Computed effects of side-chain replacements in a nanobody against universal stress protein F

The surface that the binder covers on its target, universal stress protein F from Shimia, is built from helices, strand and loops, and it sets greasy and aromatic side chains beside acidic and amide ones. The binder is a nanobody of 121 residues. The structures and the binding effects reported here are all computed; they are plausible, but none has been measured. Residues are numbered sequentially along each chain as shown.

Target sequence: MYQHILVPVSFDEDHHTTAALVVAGQLATQGVRVTLLHVMQQVPKYAVNYIPAGFQDEARRAIEVSLETLGAELPHANGVVIEGPVGKSILKWAEANDVDCIVVASHRPSVQDYILGSTATHVARHARCAVHLVR
Starting binder, the first reference: QVQLVESGGGLVQAGGSLRLSCAASGYTSSIKASGWFRQAPGKEREGVAAMLLGIDNPLYADSVKGRFTISRDKGKNTVYLQMDSLKPEDTATYYCAASRRFSLNVANFQWGQGTQVTVSS

Here is the predicted structure of the unmutated complex.
């Protein structure tokens, strides 16, 4: 079915990444790659002096460890951390790495409805591959 | 929106210890990042320690590693900064910060009013 499934992980969502990983595991057949991707927000230049040297690198490494743990039950899963605008970075990485399905968690509606739609909507609207929205 | 109130500042001699507390109220379940920042007179505010929710490893500025410990009591919605082996250069106003985003971008932070820490020789 698919050869490379991408699962964006935001940590901002009330929904658990677990549901997206279960779906990715069900879609993955033998030999299918699964990539768990987190996009870190870039630090704007006016804030650079507030951030101690090494904070962003330490955060990146800690997030990488968390992603590897989340994907540990999937046989061909790995974690990747990149920096940039969330939706655009997901799509750019997916295209550059021959991703043929993106499994994205759909945020349950809350007082923060604006957050719910932005990443999932952007991915669904602009992806050049299959998109699976998980509730 | 959350409200943050710091406490535990004061005057201490070099080599001493203080424990700062930051009590959060309001929509505290939405907090995804917490941290401590400090600002000495005439200096820019700088990060001291931070936690990202869901990530086990706290983050520290090099200048405080091994001396300061950030921790959280989930039951009390309180973040602490344990400060040991204090030095005169640690003298500053200490601010608690929290974010509803999983991010260290300070533009997303809500800030407390600050608590003074003074370390004398």
């Amino acid at each position: 079915m698919y050869q490379h499934i991408l699962v964006p992980v935001s940590f901002d969502e009330d929904h658990h990444t677990t549901a997206a990983l279960v779906v990715a595991g069900q879609l993955a057949t033998q030999g299918v790659r699964v990539t768990l991707l987190h996009v870190m927000q870039q630090v704007p230049k006016y804030a650079v002096n507030y951030i101690p040297a090494g904070f962003q690198d330490e955060a990146r490494r800690a997030i990488e460890v968390s992603l590897e743990t989340l994907g540990a039950e999937l046989p061909h899963a790995n974690g990747v951390v990149i920096e940039g605008p969330v939706g655009k970075s997901i799509l750019k990485w997916a295209e550059a790495n021959d991703v043929d399905c993106i499994v994205v968690a759909s945020h349950r509606p809350s007082v923060q409805d604006y957050i719910l739609g932005s990443t999932a909507t952007h991915v669904a609207r602009h992806a050049r591959c299959a998109v699976h929205l998980v509730r | 929106q959350v409200q943050l109130v710091e406490s535990g500042g004061g005057l201490v001699q070099a080599g001493g210890s203080l424990r700062l507390s930051c009590a959060a109220s309001g929509y505290t379940s939405s907090i995804k990042a917490s941290g401590w920042f400090r600002q000495a007179p005439g200096k820019e505010r700088e990060g001291v320690a931070a936690m990202l929710l869901g990530i086990d490893n706290p983050l520290y500025a090099d200048s405080v590693k091994g001396r300061f410990t950030i921790s959280r009591d989930k039951g009390k919605n309180t973040v602490y900064l344990q400060m040991d082996s204090l030095k005169p250069e640690d003298t500053a106003t200490y601010y608690c910060a929290a974010s509803r985003r999983f991010s260290l971008n300070v533009a997303n932070f809500q800030w407390g009013q600050g608590t003074q820490v003074t370390v004398s020789s």

In the starting model, I55 in CDR2 and F102 in CDR3 pack against F11 and I63 of the target. L59 in CDR2 lies on target residues F55, E58 and A59, and L104 in CDR3 also meets F55. K32 in CDR1 sits against D12 of the target, S103 and N108 in CDR3 hydrogen-bond to its Q41, and V106 packs on its A47 and Y50. Each round applies replacements to the reference, which changes only when a variant is predicted to bind better.

It is K32->Y + F102->Y that is evaluated in the first round. K32 packs on the acidic target residue D12, while F102 packs on F11, H38 and I63 of the target. The resulting binder is predicted to be much looser than the reference, which stays as it is. The model offers no trustworthy placement for either tyrosine, so new contacts cannot be read. One likely factor is that tyrosine at 32 gives up the positive charge facing D12.

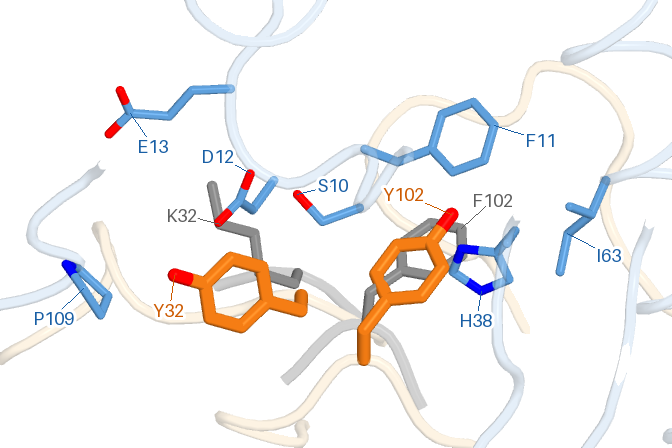
Close-up of K32->Y + F102->Y, with the old side chains gray, the new ones orange and target residues including F11, D12, H38 and I63 blue. Throughout, dashed lines are the polar contacts of just the one model drawn; only those that persist from model to model count as bonds in the text.

The second round combines K32->F + I55->S. K32 again starts on D12, and I55 packs on F11, A62 and I63 of the target. In silico, the pair should lower affinity for the target, and the reference is kept. F32 packs on F11 instead of D12, and S55 hydrogen-bonds to E58. The binder also shifts: A33 and L52 reach F55, and L52 reaches E58, but L59 leaves A59, A61 leaves P52 and K65 loses its salt bridge with E58. Serine is probably too small and polar to replace the greasy contact of I55.

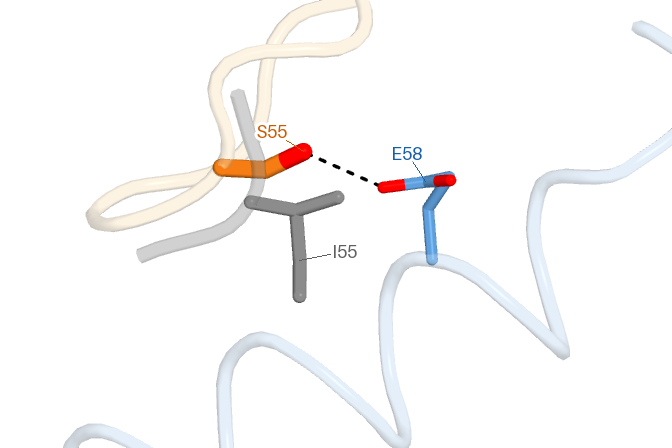
Close-up of I55->S near target residue E58, with the old binder laid onto the new pose.

The next round tests K32->R + G54->A. K32 packs on D12, and G54 in CDR2 comes only marginally near S66 of the target. According to the structural model, the pair increases binding to the target, and it becomes the new reference. R32 still packs on D12 and now hydrogen-bonds to its backbone, while A54 packs on F11. Nearby, L52 gains A59 and I55 gains S66. Arginine plausibly helps by keeping the positive charge while offering more hydrogen-bonding capacity, though the share due to G54->A is not separated.

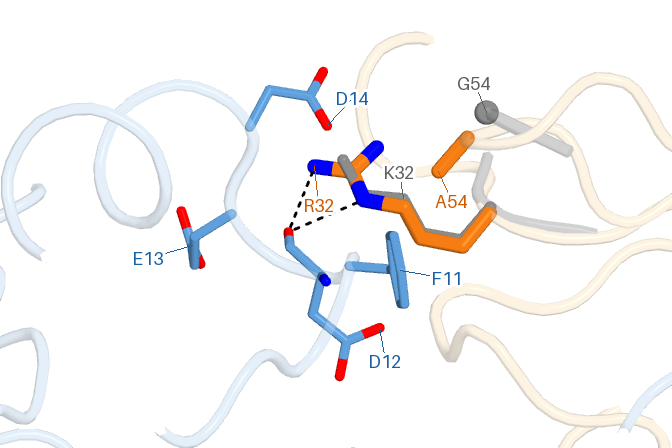
Close-up of K32->R + G54->A beside target residues F11, D12, E13 and D14.

It is A33->V + P58->N that is evaluated next, on top of R32 and A54. Neither A33 in CDR1 nor P58 in CDR2 holds a steady contact with the target. The resulting binder is predicted to be tighter than the reference and replaces it. V33 and N58 still make no steady target contact of their own; the one gain is a hydrogen bond from N105 to Q41 of the target. The contacts do not explain how either replacement would bring this about.

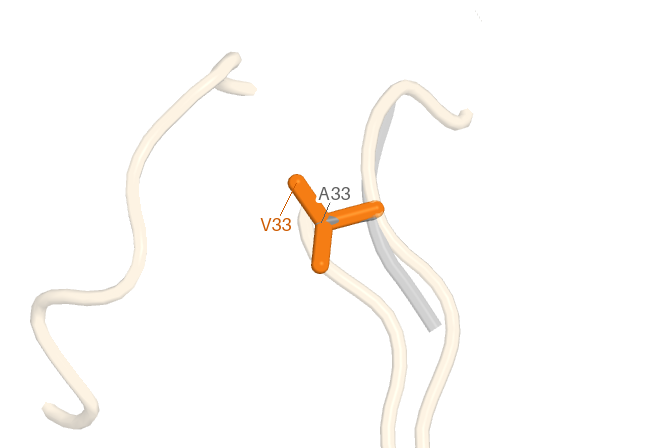
Close-up of A33->V, with no target residue near enough to be drawn.

The following round joins A50->T + V106->P. A50 in CDR2 only grazes F55 of the target, and V106 packs on Y50 and I51. In silico, this pair should lower affinity for the target by a large margin, so the reference is unchanged. T50 does pack on F55, and P106 touches Y46, A47 and Y50, but the binder shifts. R32 gives up D12 for F11, the backbone bond of G47 moves from Y50 to N49, and L52 meets F55. Proline's rigidity may disturb the path of CDR3.

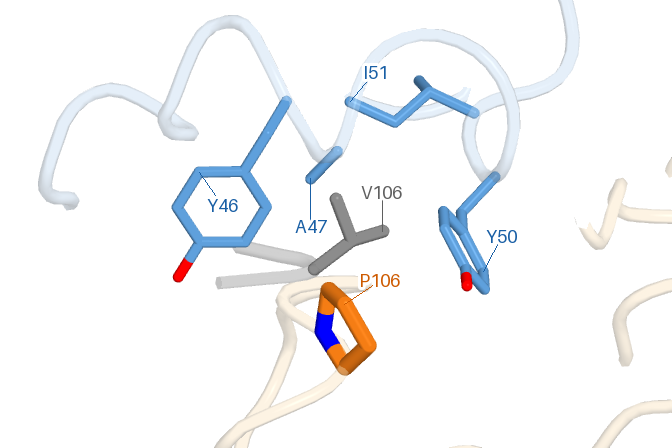
Close-up of V106->P beside target residues Y46, A47, Y50 and I51.

In the next round the replacements are R101->E + S103->K. R101 in CDR3 forms a salt bridge with D12 of the target, and S103 hydrogen-bonds to Q41. According to the structural model, they decrease binding to the target and are not carried forward. E101 is left only loosely near D12, and K103 packs on Q41 without the hydrogen bond. L104 also loses F55, and N105 and N108 lose their hydrogen bonds to Q41. Repulsion between the negative charges of E101 and D12 is a likely contributor.

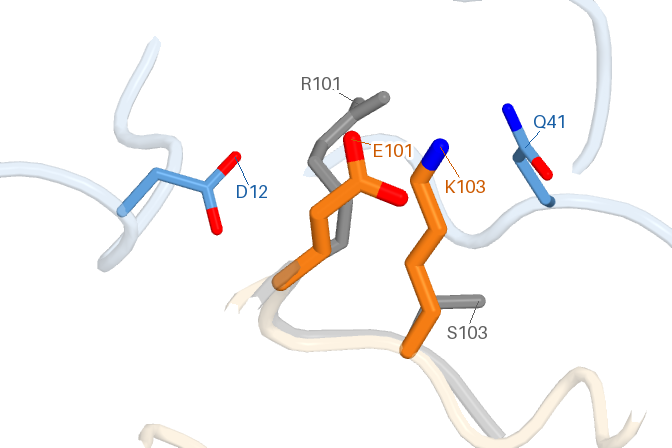
Close-up of R101->E + S103->K beside target residues D12 and Q41.

It is F102->N + L104->Y that is evaluated next. F102 packs on F11, H38 and I63 of the target, and its backbone hydrogen-bonds to D12; L104 packs on F55. The resulting binder is predicted to be far looser than the reference, which remains in place. No reliable arrangement emerges for the new side chains. Asparagine is polar, and so probably a poor substitute for phenylalanine against F11 and I63.

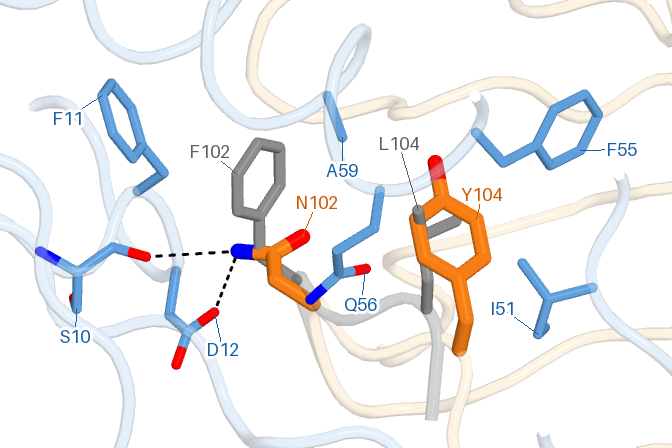
Close-up of F102->N + L104->Y among target residues including F11, D12, I51, F55 and A59.

The next pair is A54->M + L59->D. A54 packs on F11 of the target, and L59 packs on F55, E58 and A59. In silico, these replacements should lower affinity for the target substantially, and the reference stands. The model cannot place M54 or D59 with confidence. Aspartate would bring a negative charge close to the target's own acidic E58, which probably counts against it; the effect of methionine at 54 cannot be told apart.

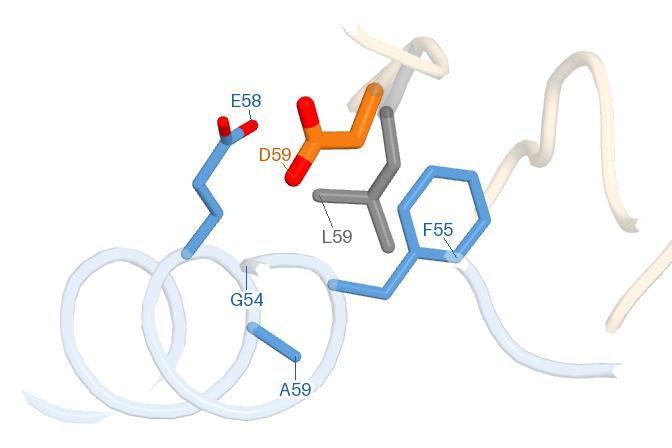
Close-up of L59->D beside target residues G54, F55, E58 and A59, with the variant laid onto the earlier design's pose.

The round after this tests R32->S + F102->L. R32 packs on D12, hydrogen-bonds to the backbone of F11 and D12, and forms a salt bridge with D14 of the target. F102 covers F11, H38 and I63, with its backbone bonded to D12. According to the structural model, the pair decreases binding to the target, so R32 and F102 are retained. S32 hardly reaches D12. L102 keeps all three packing contacts but loses the backbone bond, and L104 gains I51. The missing positive charge at 32 is a plausible cause.

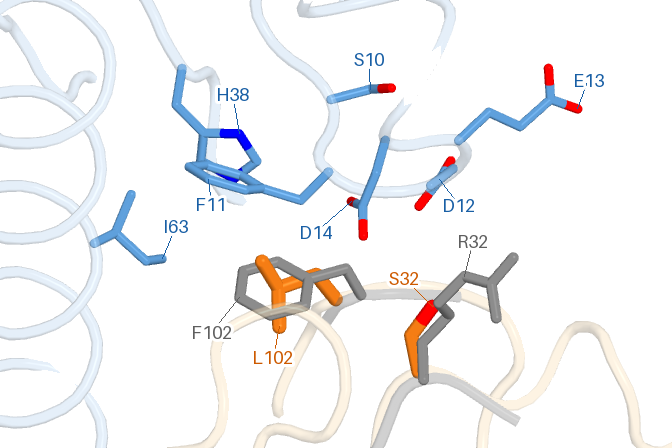
Close-up of R32->S + F102->L beside target residues including F11, D12, D14, H38 and I63.

It is L59->R + R101->Q that is evaluated next. L59 rests on F55, E58 and A59 of the target, and R101 holds its salt bridge with D12. The resulting binder is predicted to be a much looser one than the reference, which is kept. Again the model yields no dependable position for the new residues. The loss of positive charge opposite D12 may contribute, but the change at 59 cannot be separated from it.

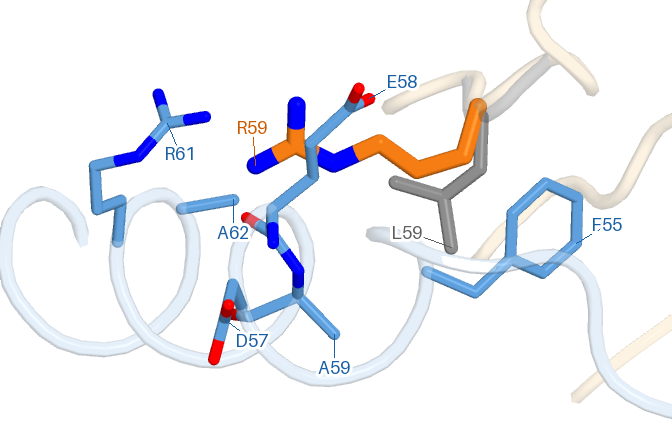
Close-up of L59->R beside target residues including F55, E58, A59 and A62, with the variant laid onto the earlier design's pose.

A further round combines A54->L + F102->M. A54 packs on F11 of the target; F102 packs on F11, H38 and I63 and makes its backbone bond to D12. In silico, the pair should lower affinity for the target greatly, and it is set aside. L54 still packs on F11. M102 keeps F11 and the backbone bond but leaves H38 and I63, and N105 loses its hydrogen bond to Q41. Methionine lacks an aromatic ring, which may be what this pocket misses.

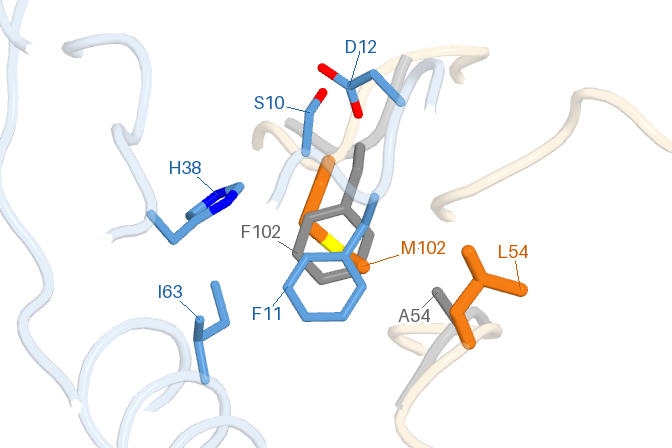
Close-up of A54->L + F102->M beside target residues including F11, D12, H38 and I63.

Next come F102->L + L104->E. F102 has the same contacts as before, and L104 packs on F55 of the target. According to the structural model, the pair strongly decreases binding to the target, leaving the reference as it was. L102 keeps F11, I63 and the backbone bond to D12 but loses H38, while E104 leaves F55 and comes only loosely near Q41. R101 now packs on D12, and S103 bonds to H38 and, through its backbone, to Q41. S103's earlier bond to Q41 disappears, as do N105's bond to Q41 and A54's contact with F11. A charged glutamate is probably ill suited to aromatic F55.

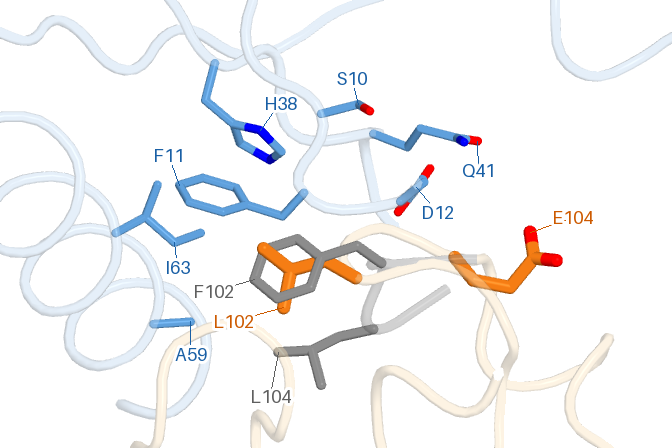
Close-up of F102->L + L104->E beside target residues including F11, H38, Q41 and I63.

It is A54->V + F102->L that is evaluated in the following round. A54 packs on F11 of the target, and F102 on F11, H38 and I63 with its backbone bond to D12. The resulting binder is predicted to be looser than the reference, which is not replaced. V54 keeps F11, and L102 keeps F11 and I63 but loses H38 and the backbone bond. N105 also loses Q41 as a hydrogen-bond partner. The absence of an aromatic ring at 102 may again matter.

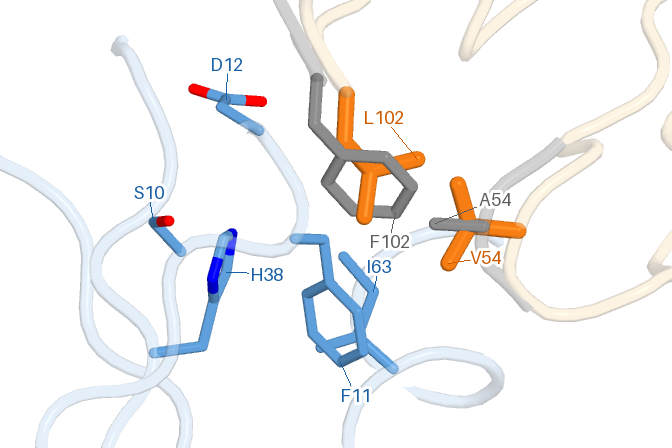
Close-up of A54->V + F102->L beside target residues including F11, D12, H38 and I63.

The next replacements are L59->K + F102->V. L59 packs on F55, E58 and A59 of the target, and F102 keeps the contacts already described. In silico, they should lower affinity for the target by a wide margin, and neither is adopted. No confident placement is available for K59 or V102. Valine is much smaller than phenylalanine and would probably fill less of the space by F11 and I63.

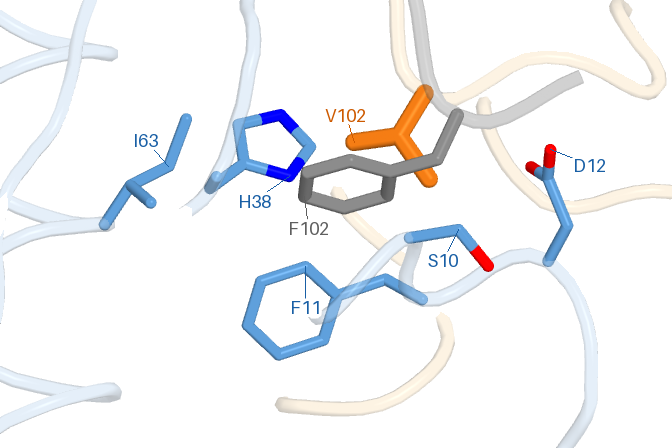
Close-up of F102->V beside target residues including F11, D12, H38 and I63, with the variant laid onto the earlier design's pose.

Another round tests R32->F + L59->V. R32 bonds to the backbone of F11 and D12 and pairs with the acidic D14 of the target; L59 packs on F55, E58 and A59. According to the structural model, the pair decreases binding to the target, and the reference is retained. F32 packs on F11 and D12 without the hydrogen bonds or salt bridge. V59 keeps F55 and E58 but loses A59, while the backbone of Y60 gains a bond to E58. The lost positive charge is a likely factor.

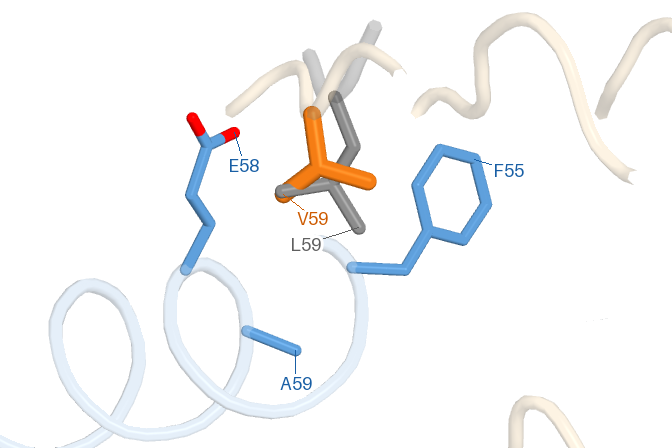
Close-up of L59->V beside target residues F55, E58 and A59.

It is L52->F + V106->T that is evaluated next. L52 in CDR2 packs on A59 of the target, and V106 packs on Y50 and I51. The resulting binder is predicted to be looser than the reference, so both changes are dropped. F52 still packs on A59, but T106 keeps only Y50, and N105 loses its hydrogen bond to Q41. Threonine is more polar than valine, which may suit I51 less well.

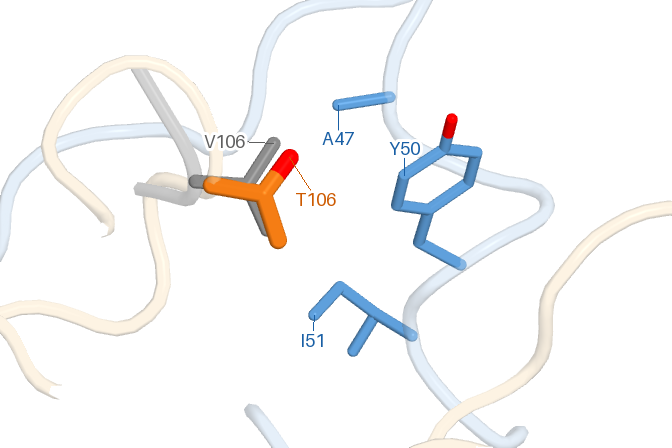
Close-up of V106->T beside target residues A47, Y50 and I51.

The next round joins N57->Y + S103->Q. N57 in CDR2 packs on A62 of the target, and S103 hydrogen-bonds to Q41. In silico, the pair should raise affinity for the target, and it is carried forward as the new reference. Y57 packs on E58 and A62 and hydrogen-bonds to E58. The side chain of Q103 bonds to the backbone of V39 and Q41 and packs on M40 and Q41. K65 loses its salt bridge with E58. Both new side chains are larger yet still able to hydrogen-bond, which plausibly outweighs that loss.

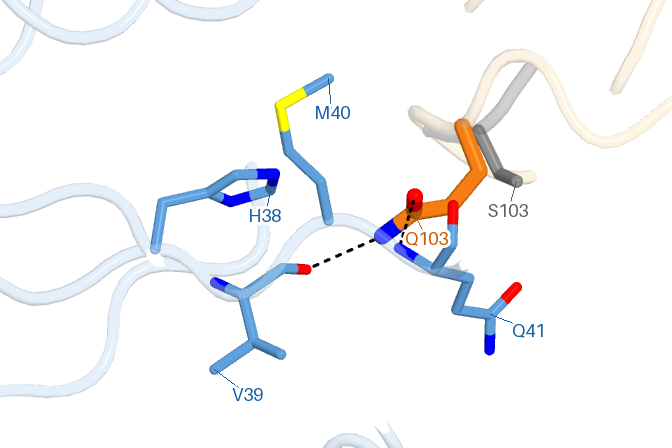
Close-up of S103->Q beside target residues H38, V39, M40 and Q41.

The following round tests L59->P + F102->P. In this reference L59 packs on F55 and E58 of the target, while F102 packs on F11, H38 and I63 and has its backbone bond to D12. According to the structural model, the two prolines decrease binding to the target severely, and they are rejected. P59 keeps only F55; P102 packs on F11, A62 and I63 but loses H38 and the backbone bond. The binder shifts, R32 trades D12 for F11, and E44 loses its bond to N49, although F37 gains I51 and A50 gains F55. Proline's rigidity is a plausible cause at either site.

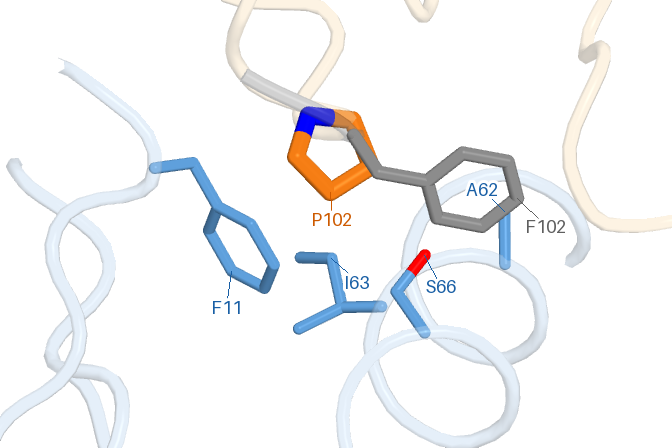
Close-up of F102->P beside target residues F11, A62, I63 and S66, with the old binder laid onto the new pose.

The best design overall is therefore the reference set by N57->Y + S103->Q. It carries K32->R, A33->V, G54->A, N57->Y, P58->N and S103->Q, and it is predicted to bind far better than the starting binder.

Best binder: QVQLVESGGGLVQAGGSLRLSCAASGYTSSIRVSGWFRQAPGKEREGVAAMLLAIDYNLYADSVKGRFTISRDKGKNTVYLQMDSLKPEDTATYYCAASRRFQLNVANFQWGQGTQVTVSS

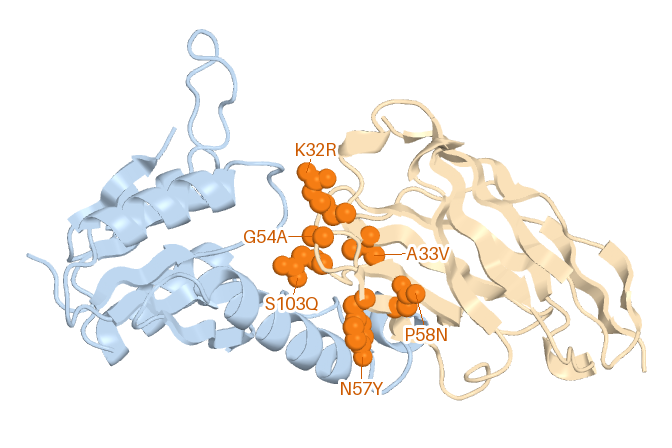
The whole final complex, with the target pale blue, the binder pale orange and the side chains that differ from the start shown as orange spheres.

What this target appears to want is a greasy core edged with charge and hydrogen bonds. The predictions favor phenylalanine at 102, against F11, H38 and I63: tyrosine, asparagine, leucine, methionine, valine and proline all appear only in losing pairs. They likewise favor leucine at 59, where acidic, basic, smaller and rigid replacements all sit in losing pairs, and leucine at 104, by F55. I55 and V106 also look best left greasy, on thinner evidence.

Around the acidic D12, the predictions favor arginine at 32 and at 101; variants without a positive charge at either position fare worse. At 103, a long, uncharged, hydrogen-bonding glutamine is favored by the strand at V39 to Q41, whereas lysine appears in a losing pair. At 57, tyrosine suits E58 and A62. Alanine at 54 is in a winning pair, while larger greasy side chains there are only in losing ones. The features to avoid are negative charge at 59, 101 or 104 and proline at 59, 102 or 106. Because every round changes two positions at once, these are leanings for single positions, not isolated effects, and the benefit linked to V33 and N58 remains unexplained.